# An antibody Fv against MJ0905: side chains at the interface

The starting design was an antibody Fv modelled against MJ0905, an uncharacterized protein from Methanocaldococcus jannaschii.

Target sequence: MSLAFIDPMIIRSLNKSKLRKKILYLLYKMYPHGIYLSEISRRVRSDPSNVLGCLKGMNGRYNGHFSLIELGLVECVERGGVKIYKLTDYGKKIVEVLKDQDSDFIESLRW

Starting design: VH: QVQLVQSGAEVKKPGASVKVSCKASGYTFFGALIHWVRQAPGQGLEWMGYIYPMDGFTKYNEKFKGKATMTSDTSASTAYMELSSLRSDDTAVYYCARPEGPDRPLEYWGQGTTVTVSS VL: DIVMTQSPSTLSASVGDRVTITCKASQSVLKLLAWYQQKPGKAPKLLISDATTLQSGVPSRFSGSGSGTEFTLTISSLQPDDFATYFCQQYFAIPRTFGQGTKLEIK

The two are predicted to dock like this:
């Protein structure tokens, strides 16, 4: 799969913040396992509210871009009242293409 | 109660243009994509592309670049598709459709607009 | 472009029959495959998303299965309302592509 086959709404939404790309790559490294919000927040060094906004969307329902869950790249699984966030099979495929073919994606993973 | 209502049937001569409208209701218009799908007589469905009314971003199927132009008017909650330099093989039913979200299948459809191109 | 090939092109069946329609993709689309129903003079109606997920309001006699390159739509007990044309669509890659359709006719 090449970049040309990726829906540009994915690229446009990821380019709204480095945080979205960092979360996506963290979940790629953990695939097929999921991580809860506080652990994601700790590893990407960002407040839980900012991370949750990237994952699900928050007060930005009209902010011009889609969340990682809305794009189908990440899913939320609930076990025993705990929400776990994990990369989907589609998300894994998208990250594999981006890390190999998109220099902006790779550059955003720095720090 | 999401609803997409398209403009009426059009009969055009070769070389003319046509602009099909798709009026949306029951949701926040600028927050969702509008896709366009073509169905030639007795044929299957072809994806033409989409517009994101939030900022006017468009993605076209390469097959229809130069033929189709997609626009929207948020104040009227209406999407448009203009077909230029019409030929007889542009005769088809044209649908607008809305997915539930980006990268999702097409959940809501307009009723279709028949465009007939004949001498 | 990912080519979607349906089989059969036309299927004749009776009320109460179990029917199966197959959709093959020229390359893997994971589970990003939808099924639509279209009746004459009407827009397509979404039946199934993500290969297996029934849309709200769709009767439980409809089911989908498959992943990767091969997918199946099954109607467990055909009803009069089910005579229509059925299309699969992949939404894994741009451009999105539909199968050529399967016309389900009353025998």
């Amino acid at each position: 799969m090449s970049l040309a086959f990726i829906d540009p709404m994915i690229i446009r939404s990821l380019n709204k913040s480095k945080l979205r790309k960092k979360i996506l790559y963290l979940l790629y490294k953990m695939y097929p396992h999921g991580i809860y919000l506080s652990e994601i927040s700790r590893r990407v060094r960002s407040d839980p509210s900012n991370v949750l906004g990237c994952l699900k969307g928050m007060n930005g329902r009209y902010n011009g871009h889609f969340s990682l869950i809305e794009l189908g790249l990440v899913e939320c699984v609930e076990r025993g009242g705990v929400k776990i966030y994990k990369l989907t099979d589609y998300g894994k495929k998208i990250v594999e293409v981006l890390k190999d073919q998109d220099s902006d994606f790779i550059e955003s993973l720095r720090w | 109660q999401v609803q997409l209502v398209q403009s009426g049937a059009e009969v055009k001569k070769p070389g003319a243009s046509v602009k099909v409208s798709c009026k949306a209701s029951g949701y926040t218009f600028f927050g969702a994509l509008i896709h366009w799908v073509r169905q030639a007589p007795g044929q299957g469905l072809e994806w033409m592309g989409y517009i994101y009314p939030m900022d006017g971003f468009t993605k076209y199927n390469e097959k229809f670049k130069g033929k189709a132009t997609m626009t929207s008017d948020t104040s009227a909650s209406t999407a448009y598709m203009e077909l230029s330099s019409l030929r007889s093989d542009d005769t088809a039913v044209y649908y607008c459709a809305r997915p539930e979200g980006p990268d999702r299948p097409l959940e809501y459809w307009g009723q279709g607009t028949t465009v007939t191109v004949s001498s | 472009d990912i080519v979607m090939t349906q089989s059969p092109s036309t299927l004749s069946a009776s009320v109460g029959d179990r029917v199966t329609i197959t959709c093959k993709a020229s390359q893997s689309v994971l589970k990003l495959l939808a099924w639509y129903q279209q009746k004459p003079g009407k827009a397509p109606k979404l039946l199934i998303s993500d290969a297996t997920t029934l849309q709200s309001g769709v009767p439980s006699r409809f089911s989908g299965s498959g992943s990767g390159t091969e997918f199946t739509l099954t109607i467990s007990s055909l009803q009069p309302d089910d005579f229509a044309t059925y299309f699969c669509q992949q939404y894994f890659a741009i451009p999105r592509t539909f199968g050529q359709g399967t016309k389900l006719e009353i025998k």

Numbering is sequential along each chain and follows no antibody scheme. Binder residues carry VH or VL, and all others belong to the target. The structures and binding effects are computed estimates that only experiment could confirm.

VH Y50, Y52 and F57 together covered target D7, P8, M9 and F66, with VH Y50 hydrogen-bonded to D7 and VH D55 forming a salt bridge with R12. VH T28, F30 and M54 gathered around target Y62. In CDR-H3, VH P102 rested on F66 and L71, while VH D103 lay near D7 and I10. VL L30, L32 and F92 surrounded target Y90.

## 1. VH T28Y

My guess from the prediction is that VH T28Y weakened binding. Tyrosine touched Y62 from CDR-H1, as threonine had, while VH F30 lost Y62 and VH M54 lost G64. The larger ring may have disturbed its neighbours without finding a new partner. The start remained the running best.

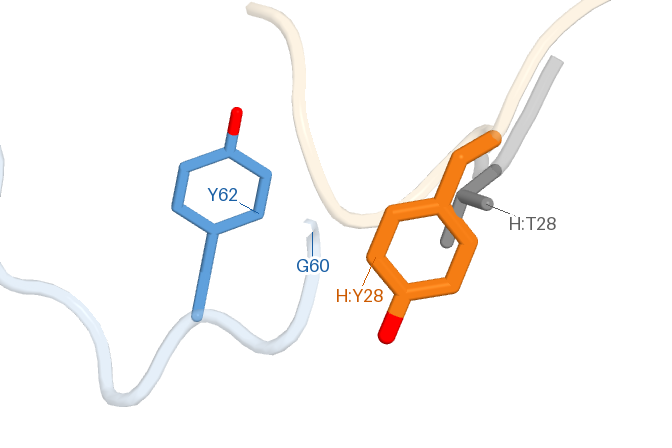
VH T28Y beside target G60 and Y62, with the old side chain gray, the new one orange and target residues blue. In every panel, a dashed line is a polar contact in that particular model; only those that persist from model to model count as bonds in the text.

## 2. VH K59I and VL I94V

Once VH K59I and VL I94V were introduced, the predicted interaction persisted essentially unaltered. VH I59 still met P8. VL V94 kept the contact with D7 and the main-chain hydrogen bond to F5, a bond that uses no side-chain atoms. Neither mutation was kept.

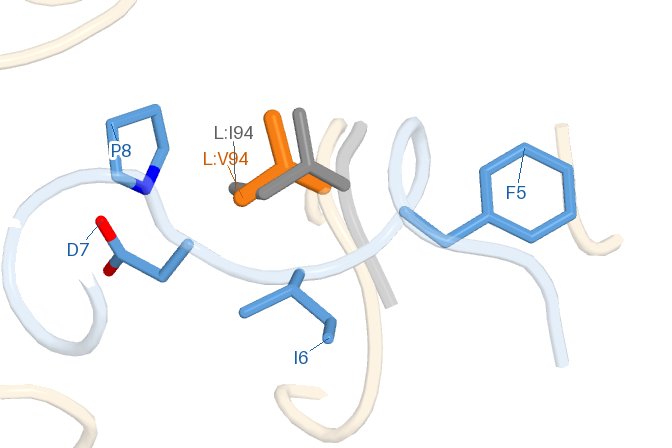
VL I94V with target F5, I6, D7 and P8.

## 3. VH L33I

The computed outcome of VH L33I was a complex about as stable as before. Both isomers lay against M9, suggesting that either hydrophobic shape suited the flexible methionine. Some contacts elsewhere lapsed without evident cost, and leucine stayed.

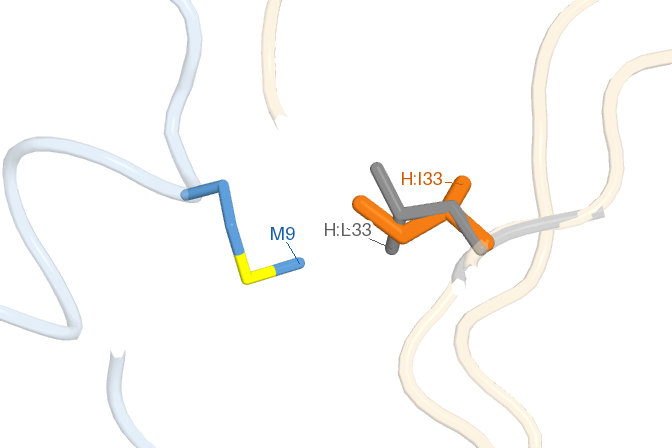
VH L33I with target M9.

## 4. VH M54Y

With VH M54Y in place, the binder was predicted to outperform the running best. Methionine had reached Y62 and G64 from CDR-H2, and tyrosine added N63, although VH L33 lost touch with M9. A broad, rigid ring probably covered this stretch better than a flexible chain. The mutation was carried forward.

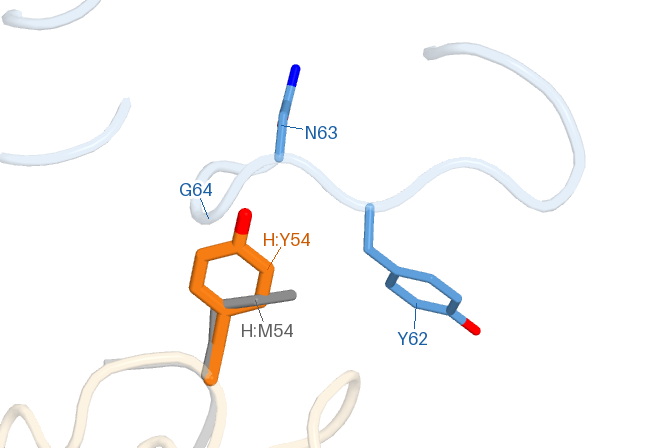
VH M54Y with target Y62, N63 and G64.

## 5. VH A32Y and VH G101N

For predicted binding, VH A32Y with VH G101N was beneficial. Neither small residue had made a lasting contact. Now VH Y32 leaned on R61, while VH N101 hydrogen-bonded to R61 and touched E70. The backbone of VH E100 also bonded to R61.

An aromatic ring can lie along arginine, and a neutral amide can sit between opposite charges. Engaging this surface plausibly explained the gain, though neither mutation could be credited alone. Both entered the running best.

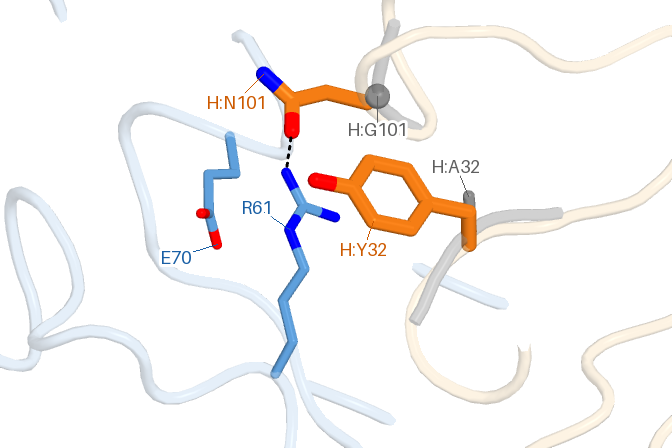
VH G101N and VH A32Y with target R61 and E70.

## 6. VH N101E and VL Q27W

My reading of the prediction is that VH N101E with VL Q27W weakened binding. Glutamate lost the hydrogen bond to R61 and brought negative charge close to E70, while VH Y32 and VH E100 also let go of R61. VL W27 only grazed M1, where glutamine had made no lasting contact. Repulsion from E70 was a likely cause, though the two mutations were not separated. Both were dropped.

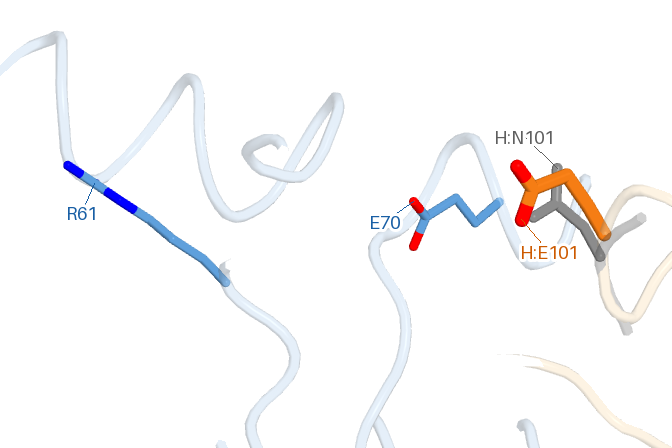
VH N101E with target R61 and E70.

## 7. VH G31E and VL A93K

Once VH G31E and VL A93K were introduced, the modelled interaction weakened. Glycine had made a backbone hydrogen bond to R61, whereas glutamate lay against G60 and R61 and bonded to the latter's main chain. VL K93 kept alanine's contact with F5 and added M1, and VH E100 gained a salt bridge to R61. VH T28 lost Y62, but these mostly richer contacts did not explain the decline. The pair was set aside.

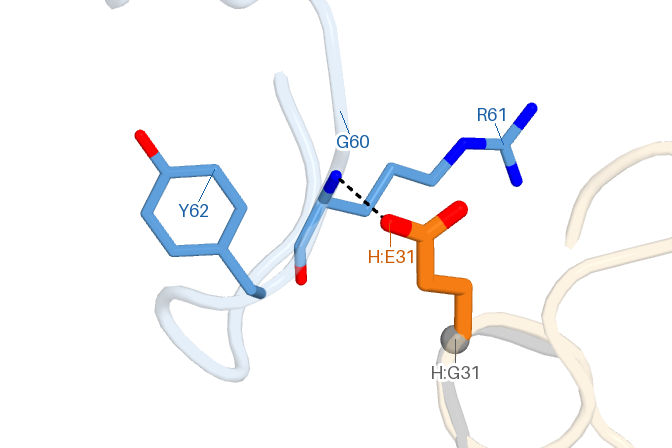
VH G31E with target G60, R61 and Y62.

## 8. VH Y52F and VH Y54D

The predicted outcome of VH Y52F with VH Y54D was a less stable complex. VH F52 retained tyrosine's contacts with M9, G64 and F66. VH D54 gave up packing against N63 and G64, touched R61 and hydrogen-bonded to the backbones of Y62 and G64, while CDR-H1 contacts rearranged. Losing the ring of VH Y54 was the likelier cause, since new hydrogen bonds may not repay the cost of stripping water from a carboxylate. Both tyrosines stayed.

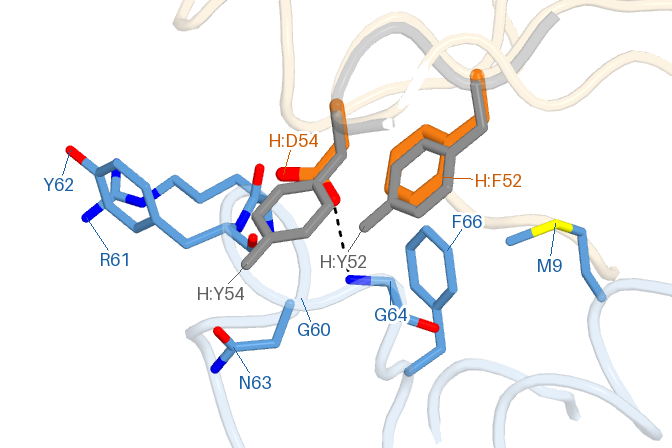
VH Y52F and VH Y54D with target M9, G60, R61, Y62, N63, G64 and F66.

## 9. VH G31D and VH Y32H

With VH G31D and VH Y32H in place, the binder roughly matched the running best in predicted binding. VH D31 touched Y62, and its backbone hydrogen bond went there instead of to R61. Histidine lost tyrosine's contact with R61, while VH Y54 gained a hydrogen bond to N63. Gains and losses may have cancelled, or VH Y32 may have contributed little. Neither mutation was adopted.

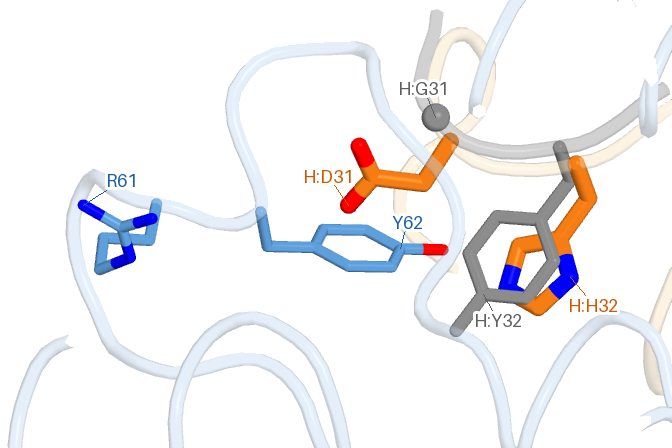
VH G31D and VH Y32H with target R61 and Y62.

## 10. VH F30T

For computed binding, VH F30T was of little consequence. Phenylalanine had rested against Y62, whereas threonine found no steady partner. VH Y50 and VH Y54 gained hydrogen bonds to the target backbone, and VH D103 lost one. The ring appeared dispensable, but the running best was unchanged.

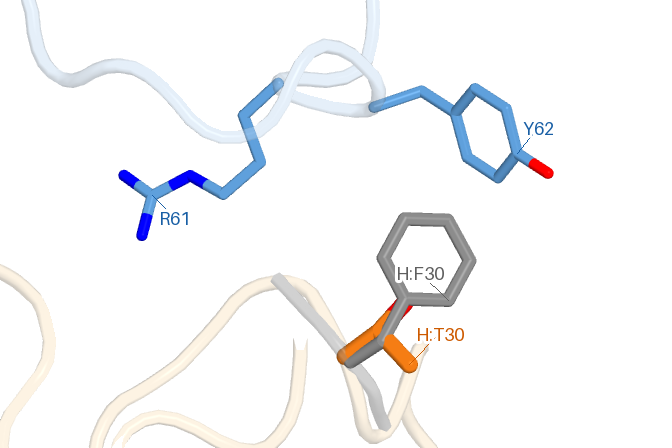
VH F30T with target R61 and Y62.

## 11. VH D103V

My guess from the model is that VH D103V strengthened binding slightly. In the running best, aspartate had touched L71 and G72 and hydrogen-bonded to the G72 backbone. Valine instead settled against D7, I10 and Y90. A compact, uncharged side chain plausibly suited a site with hydrophobic walls and a nearby acid. The mutation was carried forward.

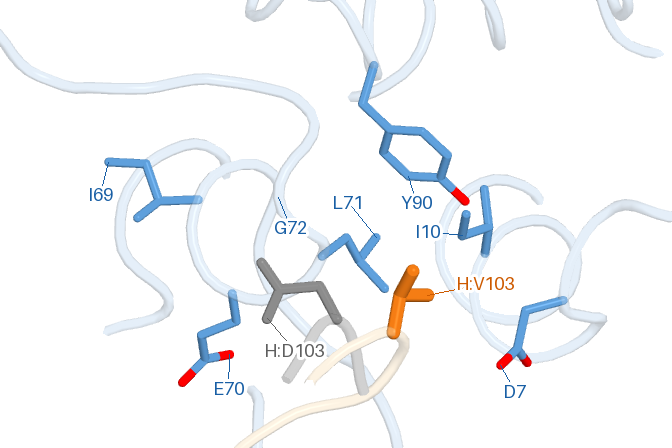
VH D103V with target D7, I10, I69, E70, L71, G72 and Y90.

## 12. VH K59F

Once VH K59F was introduced, the predicted interaction remained much the same. Phenylalanine met P8 as lysine had, and no other contact changed. Together with the earlier isoleucine, this suggested that P8 accepted any of several hydrocarbon surfaces. Lysine was retained.

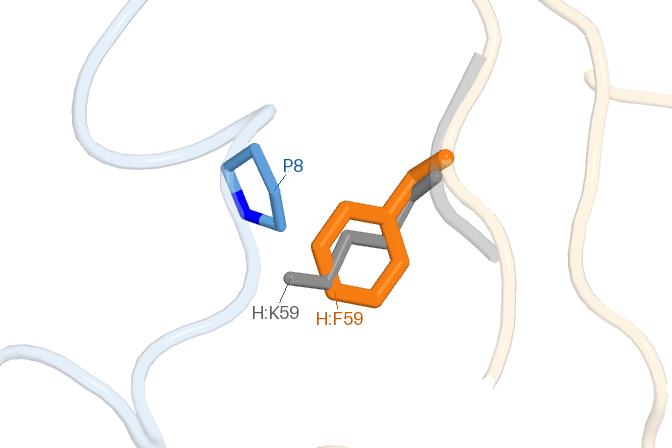
VH K59F with target P8.

## 13. VH N101Q

The modelled outcome of VH N101Q was a complex of similar stability. The longer amide kept E70 but lost its hydrogen bond to R61, as did the backbone of VH E100. VH Y32 switched from R61 to Y62, forming a hydrogen bond, and VH Y52 bonded to the G64 backbone. These contacts may have compensated. Because glutamine resembles glutamate without the charge, the result also supported repulsion as an explanation for step 6. Asparagine stayed.

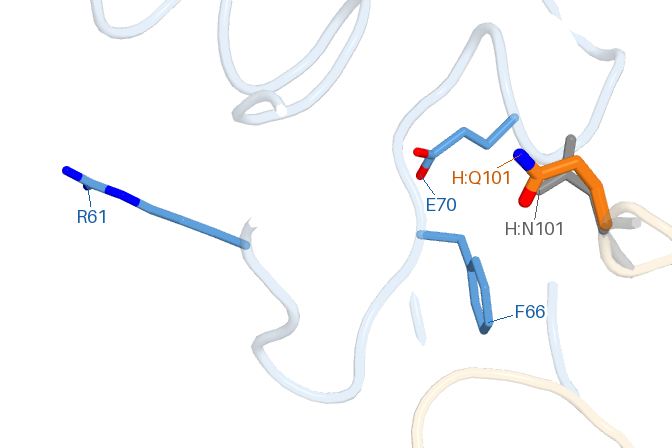
VH N101Q with target R61, F66 and E70.

## 14. VH G31D

With VH G31D alone in place, the binder was predicted to be about level with the running best. Aspartate preserved the backbone hydrogen bond to R61 and added packing there, while VH T28 and VH F30 lost Y62. An acid beside this arginine formed no salt bridge and brought no evident advantage, so glycine remained.

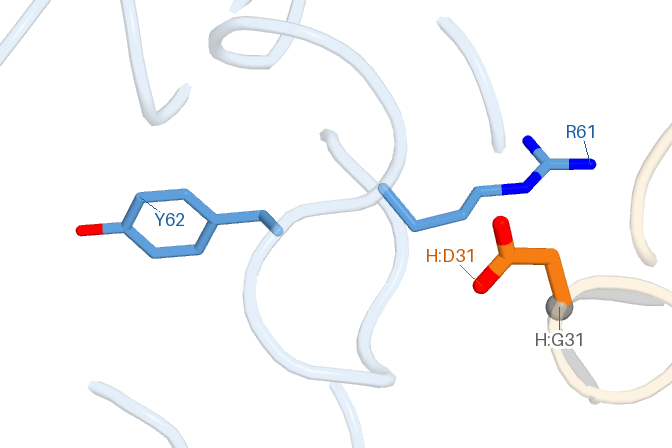
VH G31D with target R61 and Y62.

## 15. VH F30V

For predicted binding, VH F30V made little difference. Valine merely brushed R61 and Y62, where phenylalanine had lain against Y62. As with threonine, removing the ring seemed to cost little. The mutation was not kept.

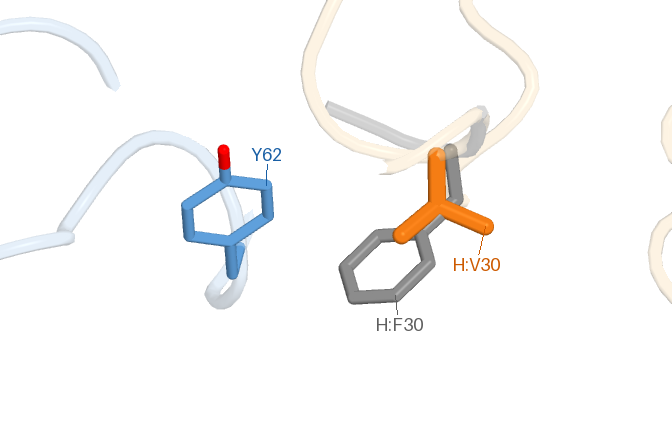
VH F30V with target Y62.

## 16. VH V103F

My expectation from the model is that VH V103F weakened binding. Phenylalanine kept D7 and I10 and reached M9 and L71, but lost Y90. Elsewhere, VH Y32 and VH E100 parted from R61, and VH Y54 lost its bond to the N63 backbone. The ring may have been too bulky to sit where valine had, shifting the surrounding loops. Valine stayed.

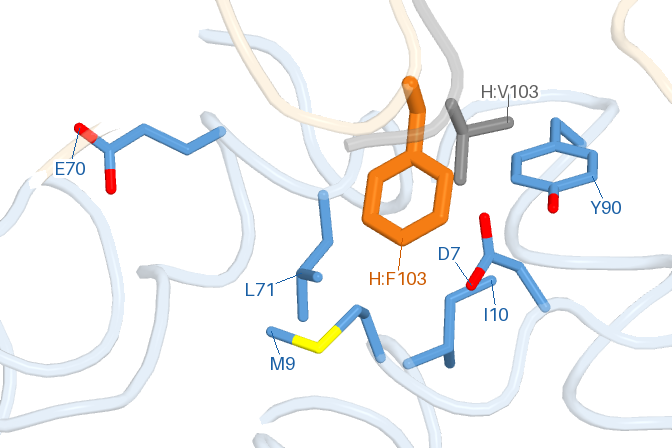
VH V103F with target D7, M9, I10, E70, L71 and Y90.

## The best design of the series

The overall best combined VH M54Y, A32Y, G101N and D103V. It ranked far above the start in predicted binding, and its interface was modelled with confidence.

Final design: VH: QVQLVQSGAEVKKPGASVKVSCKASGYTFFGYLIHWVRQAPGQGLEWMGYIYPYDGFTKYNEKFKGKATMTSDTSASTAYMELSSLRSDDTAVYYCARPENPVRPLEYWGQGTTVTVSS VL: DIVMTQSPSTLSASVGDRVTITCKASQSVLKLLAWYQQKPGKAPKLLISDATTLQSGVPSRFSGSGSGTEFTLTISSLQPDDFATYFCQQYFAIPRTFGQGTKLEIK

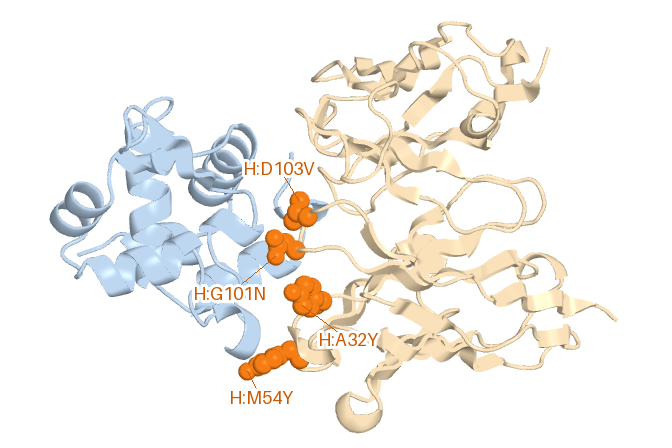
The whole final complex, with the target pale blue, the binder pale orange and side chains that differ from the start as orange spheres.

## What this target wants from a binder

The predictions favored aromatic cover from VH Y50, Y52 and F57 around target M9, flanked by the salt bridge from VH D55 to R12. Hydrophobic VL L30, L32 and F92 held target Y90, and the backbone of VL I94 paired with F5. These contacts were present in both the starting and final designs, although their individual contributions were not isolated.

The predicted gains came from an aromatic ring at VH 54, from tyrosine at VH 32 introduced together with a neutral amide at VH 101, and, slightly, from a compact hydrophobic residue at VH 103. VH 30 and VH 59 tolerated varied side chains, and VH 33 and VL 94 accepted conservative changes.

The predictions disfavored bulky rings at VH 28 and VH 103. With less certainty, because the mutations came in pairs, they also argued against an acid at VH 54, an acid at VH 101 beside target E70, and the combination of VH G31E with VL A93K.